# An antibody Fv against a Yersiniaceae ANR family transcriptional regulator

The binder covered a largely helical surface of an ANR family transcriptional regulator from Yersiniaceae. Its light chain lay mainly along a stretch mixing leucines with acidic side chains, while its heavy chain met a patch of aromatic, polar and charged residues. All structures and outcomes here were computed, and none was tested by experiment.

Target sequence: MAKVYNSKTPKSPSSAFLQLHTKAGALAERSLYRRAAEVWRGGHTSAGLTEQERDLCVHNADLCAGQAKYTGKPES

Starting Fv: VH: EVQLVQSGAEVKKPGESLNISCKASGYTFTYHAIAWVRQLPGKGLEWMGIINPRIETTRYSPSFQGQVTISADKSISTAYLQWRSLKASDSAVYYCARVIMVEYAFDLWGRGTLVTVSS VL: QSVLTQPPSVSGAPGQRVTISCAGSSSSSSGGVYVYWYQQLPGTAPKLLIYGLFLRPSGVPDRFSGSKSGTSASLAITGLQAEDEADYYCQSVIVGNHFRIVFGTGTKVTVL

This is the structural model for those sequences.
């Protein structure tokens, strides 16, 4: 069923999601992928996130964790 | 301005080597990975590989592993795509693209380099 | 090899809504599918339209929107305009045993 066709679908991410995106992005720019994954994982329960944003946080955490595995750079 | 400037079109014969370049300007080169994408004539987009110039690591698509070399020179903010021996089937447009590091989306693209390999 | 399947073409009249599907892209531990969308105008480089489900780069109109359902994702274009006539690609990231970036098969949008 195509919820996507509702013209009232939210157009902008929440402030809570943007704060997580900025923090994780700064870490990822430094190739600190394990720490970026922790930001996404720790943040997915933050107040103000929509359900879709919480799911996306988990997805982004998985992406970052996968990159930490393949970069060969220890973060600990 | 923020841009990726690719080297010019190439006409080559099978068996020749080739090095094409992608020069970044207007942003901090080491904050973003660079990906290479092939587009065969009349076909879709194919990811070839990605380089993270900060830690100098490269990842290749399985289809391109061993077929090309991706490298970067941080001192001149430039990424490269290299062939040791071109095939006629390598005739294509090759794009470089800047990678958003969190999502691995390509938010800035070069204009492409047309490579024609013919006898 | 992973494949993201899109319809070869879709069409619509000016002002109408069209949708483009992208199937075969489940990559989340929650079973969701997350894809990014690109527009390629004839003779030009691709341009990022949508990433992170709903993030749009500066300059991309809000009549472009993304969504997901199960193993399928969709791009919707509302208020279709002649300038929207282009090829559209979805893209996902596979992180399992081997990192890889995968593009969809592409969809030509025709404005009637």
């Amino acid at each position: 069923m195509a919820k996507v066709y509702n013209s009232k679908t939210p157009k902008s991410p929440s402030s809570a999601f943007l704060q997580l995106h900025t923090k994780a992005g700064a870490l990822a720019e430094r190739s600190l992928y394990r720490r970026a994954a922790e930001v996404w994982r720790g943040g997915h329960t933050s107040a103000g996130l929509t359900e879709q944003e919480r799911d996306l946080c988990v997805h982004n955490a998985d992406l970052c964790a996968g990159q930490a595995k393949y970069t060969g750079k220890p973060e600990s | 301005e923020v841009q990726l400037v690719q080297s010019g079109a190439e006409v080559k014969k099978p068996g020749e080597s080739l090095n094409i370049s992608c020069k970044a300007s207007g942003y901090t080169f080491t904050y973003h990975a660079i990906a290479w994408v092939r587009q065969l004539p009349g076909k879709g987009l194919e990811w070839m590989g990605i380089i993270n110039p900060r830690i100098e690591t490269t990842r290749y698509s399985p289809s391109f592993q061993g077929q090309v070399t991706i490298s970067a020179d941080k001192s001149i903010s430039t990424a490269y795509l290299q062939w040791r021996s071109l095939k006629a089937s390598d005739s294509a447009v090759y794009y470089c693209a800047r990678v958003i590091m969190v999502e691995y989306a390509f938010d800035l693209w070069g204009r492409g380099t047309l490579v024609t390999v013919s006898s | 090899q992973s494949v993201l399947t899109q319809p070869p073409s879709v069409s619509g009249a000016p002002g109408q809504r069209v949708t483009i599907s992208c199937a075969g892209s489940s990559s989340s531990s929650s079973g969701g599918v997350y894809v990014y969308w690109y527009q390629q105008l004839p003779g030009t480089a691709p341009k990022l339209l949508i990433y992170g489900l709903f993030l749009r780069p500066s300059g991309v109109p809000d009549r472009f929107s993304g969504s997901k359902s199960g193993t399928s994702a969709s791009l919707a274009i509302t208020g279709l305009q002649a300038e929207d006539e282009a090829d559209y690609y979805c893209q996902s990231v596979i992180v399992g045993n081997h990192f890889r970036i995968v593009f969809g098969t592409g969809t030509k949008v025709t404005v009637l």

The prefixes H: and L: mark the binder's heavy and light chains, and unprefixed residues belong to the target. Numbering is sequential along each chain. Each design was built from the template, the best design up to that point.

## CDR-L2, its flank and CDR-H1

Design 1 put tyrosine in place of L:Leu53, which had rested against Gln52. Set against the starting Fv, its predicted binding was superior, and it became the template. The pose shifted, and the tyrosine hydrogen-bonded to Asp55 and lay against Leu56. A ring tipped with a hydroxyl probably suited this pairing of an acid and a hydrophobic side chain.

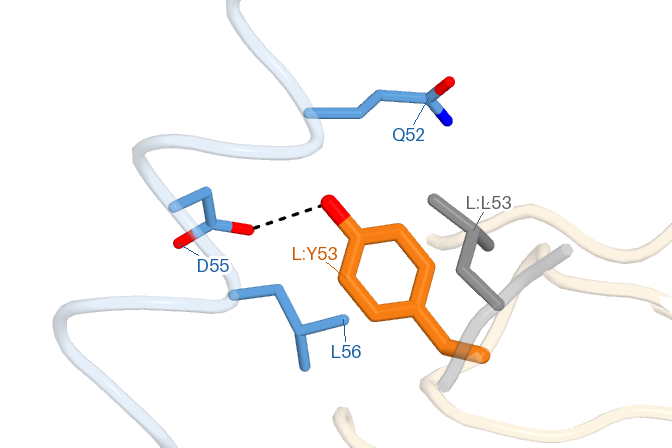
Tyrosine (orange) in place of L:Leu53 (gray), with target residues Gln52, Asp55 and Leu56 in blue. Each close-up shows one of several predicted models, with close polar atoms joined by dashes; the discussion ignores those that don't recur across predictions.

Design 2 combined leucine in place of H:Tyr31, asparagine in place of H:His32 and isoleucine in place of L:Phe54. The tyrosine had touched Glu29, the histidine nothing consistently, and the phenylalanine Gln52, Glu53 and Leu56. The combination was a large loss for predicted binding. Both new heavy-chain residues only grazed Glu29, and the isoleucine kept just Gln52. Lost aromatic packing may have been responsible.

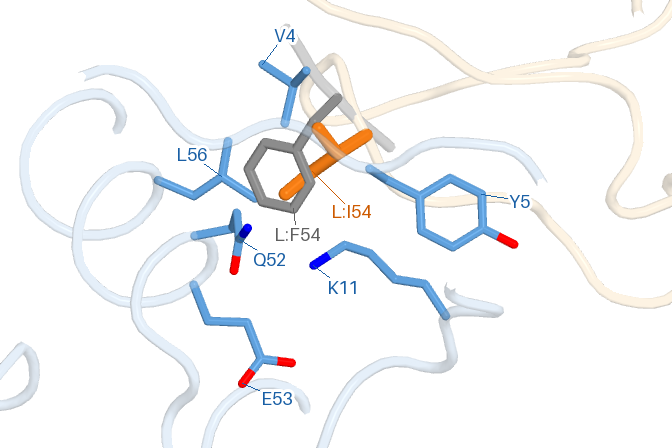
Isoleucine in place of L:Phe54, with Gln52, Glu53 and Leu56.

Design 3 put proline in place of L:Tyr51, a framework residue that had brushed His21. Relative to the template, it was predicted to be a far poorer binder. No reliable pose emerged, so contacts could not explain the result, though proline may have distorted the backbone leading into CDR-L2.

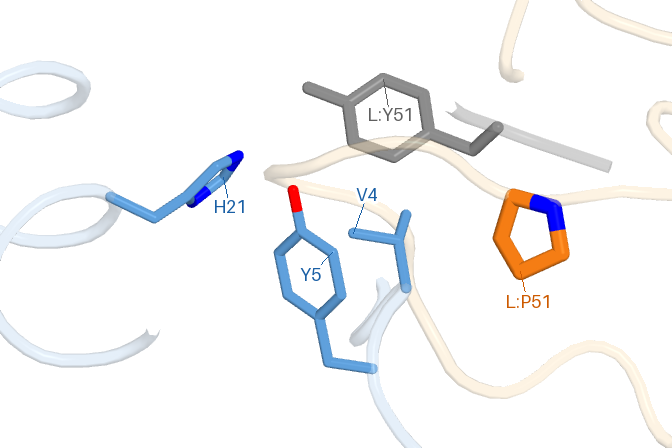
Proline in place of L:Tyr51, with Val4, Tyr5 and His21.

Design 4 carried only leucine in place of H:Tyr31, the neighbour of Glu29. With this substitution, binding was expected to be poorer. Leucine still reached Glu29, but the pose shifted and H:Ile55 left Thr71. The broader tyrosine perhaps seated this edge of the interface better.

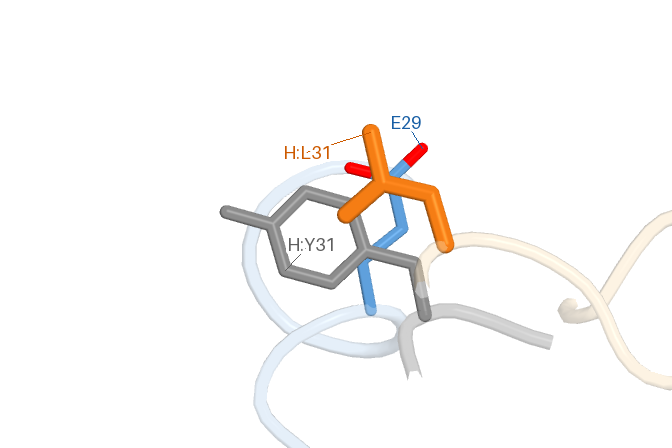
Leucine in place of H:Tyr31, with Glu29.

Design 5 put histidine in place of L:Leu55, which had nestled against Pro13 and Phe17. Its affinity was estimated to be far lower than the template's. The complex could not be modelled with confidence. A polar ring was plausibly a poor match for those nonpolar partners.

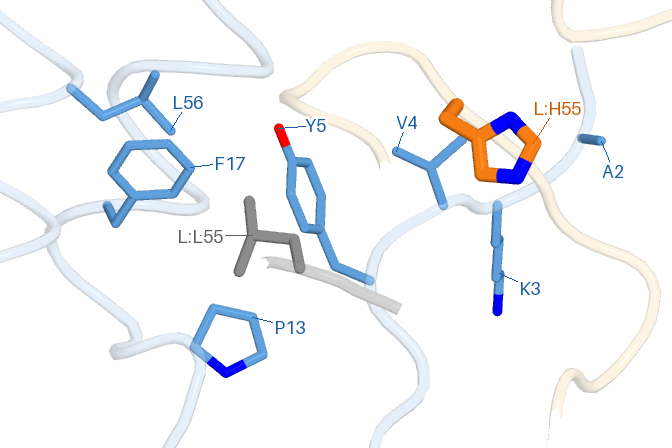
Histidine in place of L:Leu55, with Pro13, Phe17 and Leu56.

Design 6 put serine in place of L:Phe54, whose ring had spanned Gln52, Glu53 and Leu56. Compared with the template, its modelled binding was far inferior. Serine hydrogen-bonded to Gln52, but the pose moved, and Asp55 lost its hydrogen bond from L:Tyr34 and its salt bridge with L:Lys68. A small polar contact apparently could not replace the ring's packing.

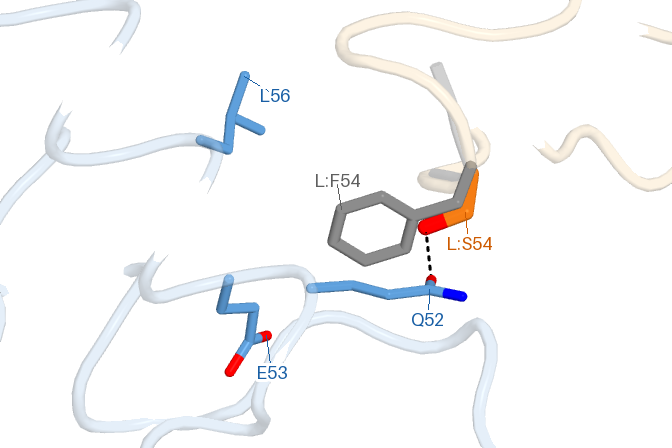
Serine in place of L:Phe54, with Gln52, Glu53 and Leu56.

## CDR-H2 and CDR-L2

Design 7 put alanine in place of H:Thr58, which had only skimmed Tyr70. The substitution was a loss for predicted binding. Alanine made no lasting contact, H:Ile55 left Thr71, and H:Arg59 lost its hydrogen bond to Tyr70. The threonine may have helped to position its neighbours.

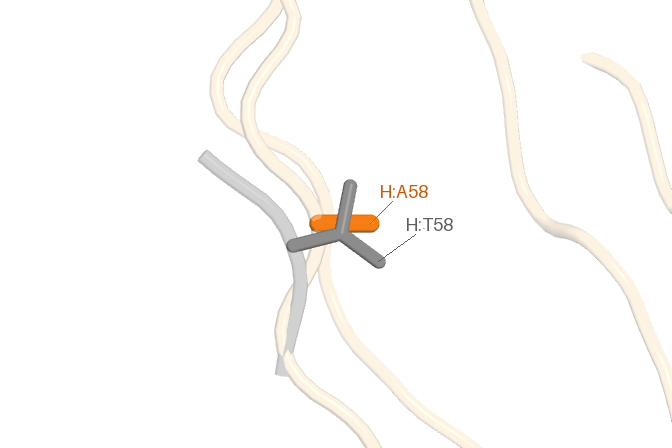
Alanine in place of H:Thr58, with no target residue near enough to draw.

Design 8 had glutamate in place of L:Tyr53, isoleucine in place of L:Phe54 and aspartate in place of L:Leu55. Together, the old residues had bonded to Asp55 and covered Pro13, Phe17, Gln52, Glu53 and Leu56. Relative to the template, this made a much poorer binder in the prediction. There was no dependable pose to inspect, but the added carboxylates were probably ill suited to an acidic and hydrophobic surface.

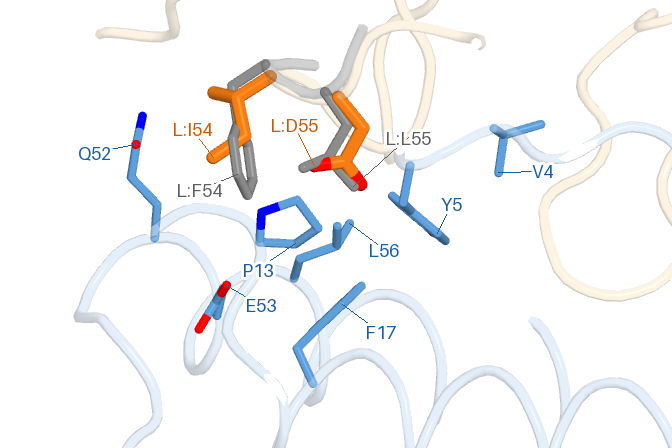
Isoleucine in place of L:Phe54 and aspartate in place of L:Leu55, with Pro13, Phe17, Glu53 and Leu56.

Design 9 had asparagine in place of H:Tyr31, glutamine in place of H:Arg54 and lysine in place of H:Ile55. The tyrosine had met Glu29, the arginine Arg30, and the isoleucine Thr71 and Lys73. With these substitutions, binding was expected to be weaker. Asparagine scarcely reached Glu29, glutamine held no contact, and lysine settled against Ser31. Any relief from removing a positive charge beside Arg30 seemed to be outweighed by the other changes.

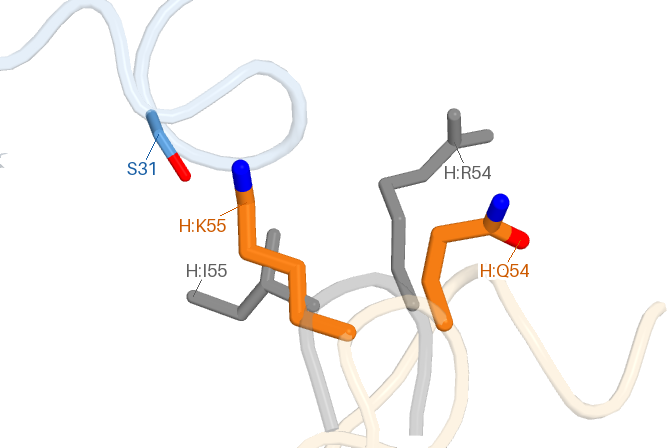
Lysine in place of H:Ile55 and glutamine in place of H:Arg54, with Ser31.

Design 10 put proline in place of L:Gly52, which had lightly touched Leu56. Its estimated affinity fell below the template's. Proline pressed against Leu56, but in the shifted pose L:Leu55 left Phe17 and L:Lys68 lost its salt bridge with Asp55. The loop may have relied on glycine's small size or backbone freedom.

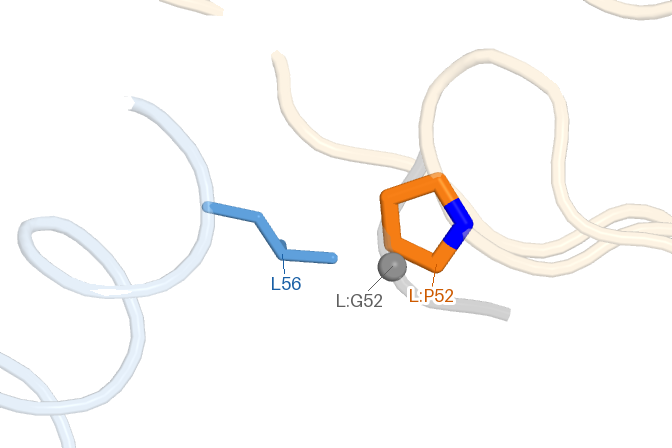
Proline in place of L:Gly52, with Leu56.

## CDR-H3 and the surrounding loops

Design 11 had asparagine in place of H:Tyr31, aspartate in place of H:Ile55 and phenylalanine in place of H:Tyr104. H:Tyr31 had touched Glu29, the isoleucine had met Thr71 and Lys73, and H:Tyr104 had leaned on and hydrogen-bonded to Gln67. Set against the template, its computed binding was far inferior, and no trustworthy pose was found. Phenylalanine lacked a hydroxyl to offer Gln67, but its share of the loss could not be separated.

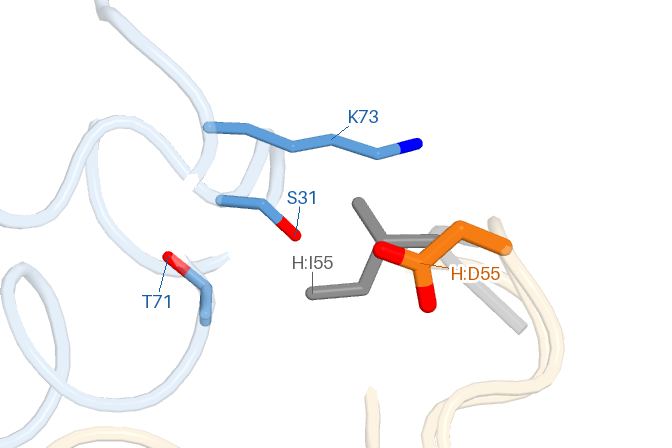
Aspartate in place of H:Ile55, with Ser31, Thr71 and Lys73.

Design 12 had tyrosine in place of H:Arg59, phenylalanine in place of L:Tyr51 and tryptophan in place of L:Tyr53. The arginine had bonded to Tyr70, L:Tyr51 had brushed His21, and L:Tyr53 had engaged Asp55 and Leu56. The set was a loss for predicted binding. The new tyrosine hydrogen-bonded to Tyr70's backbone, phenylalanine still brushed His21, and tryptophan bonded to Asp55 while lying against Gln52. These contacts did not explain the decline.

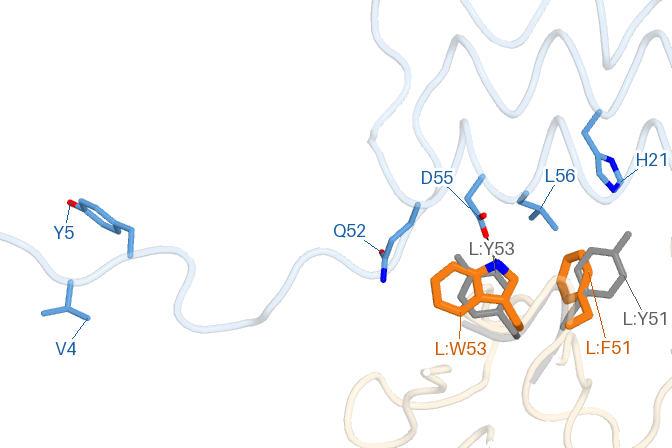
Tryptophan in place of L:Tyr53 and phenylalanine in place of L:Tyr51, with His21, Gln52, Asp55 and Leu56.

Design 13 put proline in place of H:Met101, which had lain against Ala28 and Tyr33. This made a better predicted binder than the template, which it replaced. In an adjusted pose, proline touched Ala28 and Glu29, and H:Ile55 reached Ser31. Proline may have stiffened CDR-H3 in a shape that fitted the helix.

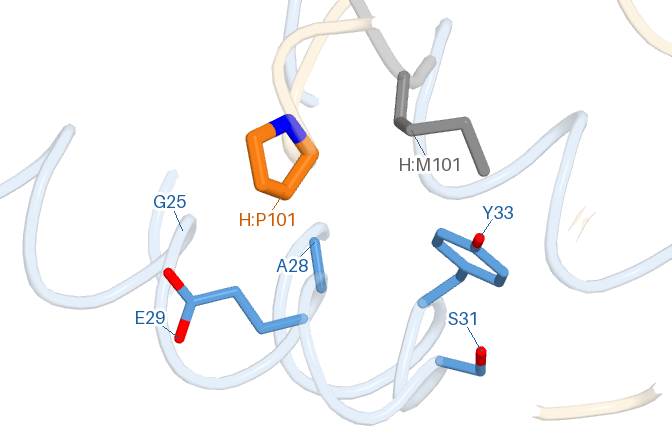
Proline in place of H:Met101, with Ala28, Glu29 and Tyr33.

Design 14 had glutamate in place of H:Ile55 and aspartate in place of both H:Thr57 and H:Glu103. The old residues had respectively touched Ser31, grazed Thr71 and hydrogen-bonded to His21. With these substitutions, binding was expected to be far poorer. H:Glu55 added a salt bridge with Lys73 and H:Asp103 kept the bond to His21, but H:Asp57 found no steady partner and H:Asn52 lost its bond to Tyr33. Closely spaced acids may have unsettled CDR-H2.

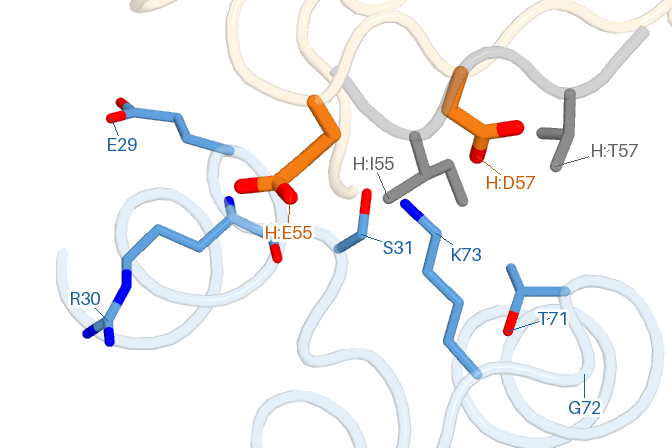
Glutamate in place of H:Ile55 and aspartate in place of H:Thr57, with Ser31, Thr71 and Lys73.

Design 15 had tryptophan in place of H:Ala33, tyrosine in place of H:Ile55 and aspartate in place of H:Glu103. The alanine had made no stable contact, the isoleucine had touched Ser31, and the glutamate had bonded to His21. Its affinity was estimated to be higher than the template's, and all three substitutions were kept. Tryptophan hydrogen-bonded to Tyr33 and lay against it and Gln67, tyrosine spanned Ser31 and Lys73, and aspartate held His21. The rings probably filled unused space, although no substitution was tested alone.

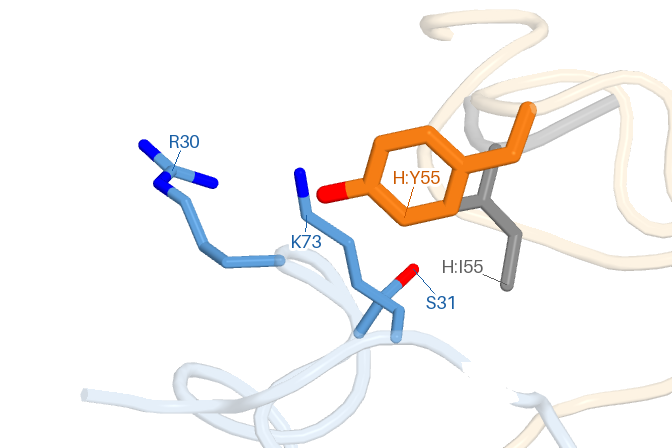
Tyrosine in place of H:Ile55, with Arg30, Ser31 and Lys73.

## The whole interface

Design 15 was the best overall, with a confidently modelled interface and far better predicted binding than the starting Fv. It carried L:Tyr53, H:Trp33, H:Tyr55, H:Pro101 and H:Asp103.

Final Fv: VH: EVQLVQSGAEVKKPGESLNISCKASGYTFTYHWIAWVRQLPGKGLEWMGIINPRYETTRYSPSFQGQVTISADKSISTAYLQWRSLKASDSAVYYCARVIPVDYAFDLWGRGTLVTVSS VL: QSVLTQPPSVSGAPGQRVTISCAGSSSSSSGGVYVYWYQQLPGTAPKLLIYGYFLRPSGVPDRFSGSKSGTSASLAITGLQAEDEADYYCQSVIVGNHFRIVFGTGTKVTVL

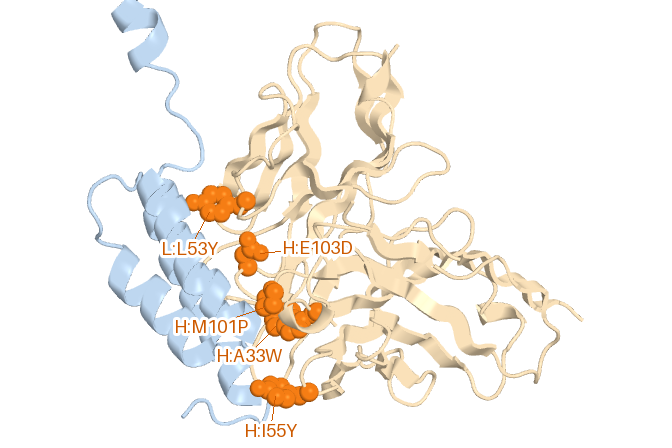
The final complex, with the target in pale blue, the binder in pale orange and the substituted side chains as orange spheres.

On the light chain, the predictions favored hydrophobic packing by L:Phe54 on Leu56 and by L:Leu55 on Pro13 and Phe17. They also favored polar partners for Asp55: hydrogen bonds from L:Tyr53 and L:Tyr34, and a positive charge from L:Lys68.

On the heavy chain, they favored aromatic H:Tyr31 beside Glu29, compact H:Pro101 against Ala28 and, as a set, the large rings of H:Trp33 and H:Tyr55 with H:Asp103 at His21. The best design also retained the small, nonpolar H:Val102 against Trp40, along with hydrogen bonds from H:Asn52 to Ser31 and Tyr33 and from H:Tyr104 to Gln67.

The predictions disfavored serine at L:54, histidine at L:55, leucine at H:31, alanine at H:58, proline at L:51 or L:52, and the combinations that added acids to CDR-L2 or CDR-H2. A new hydrogen bond or salt bridge was no guarantee of better predicted binding when established contacts gave way.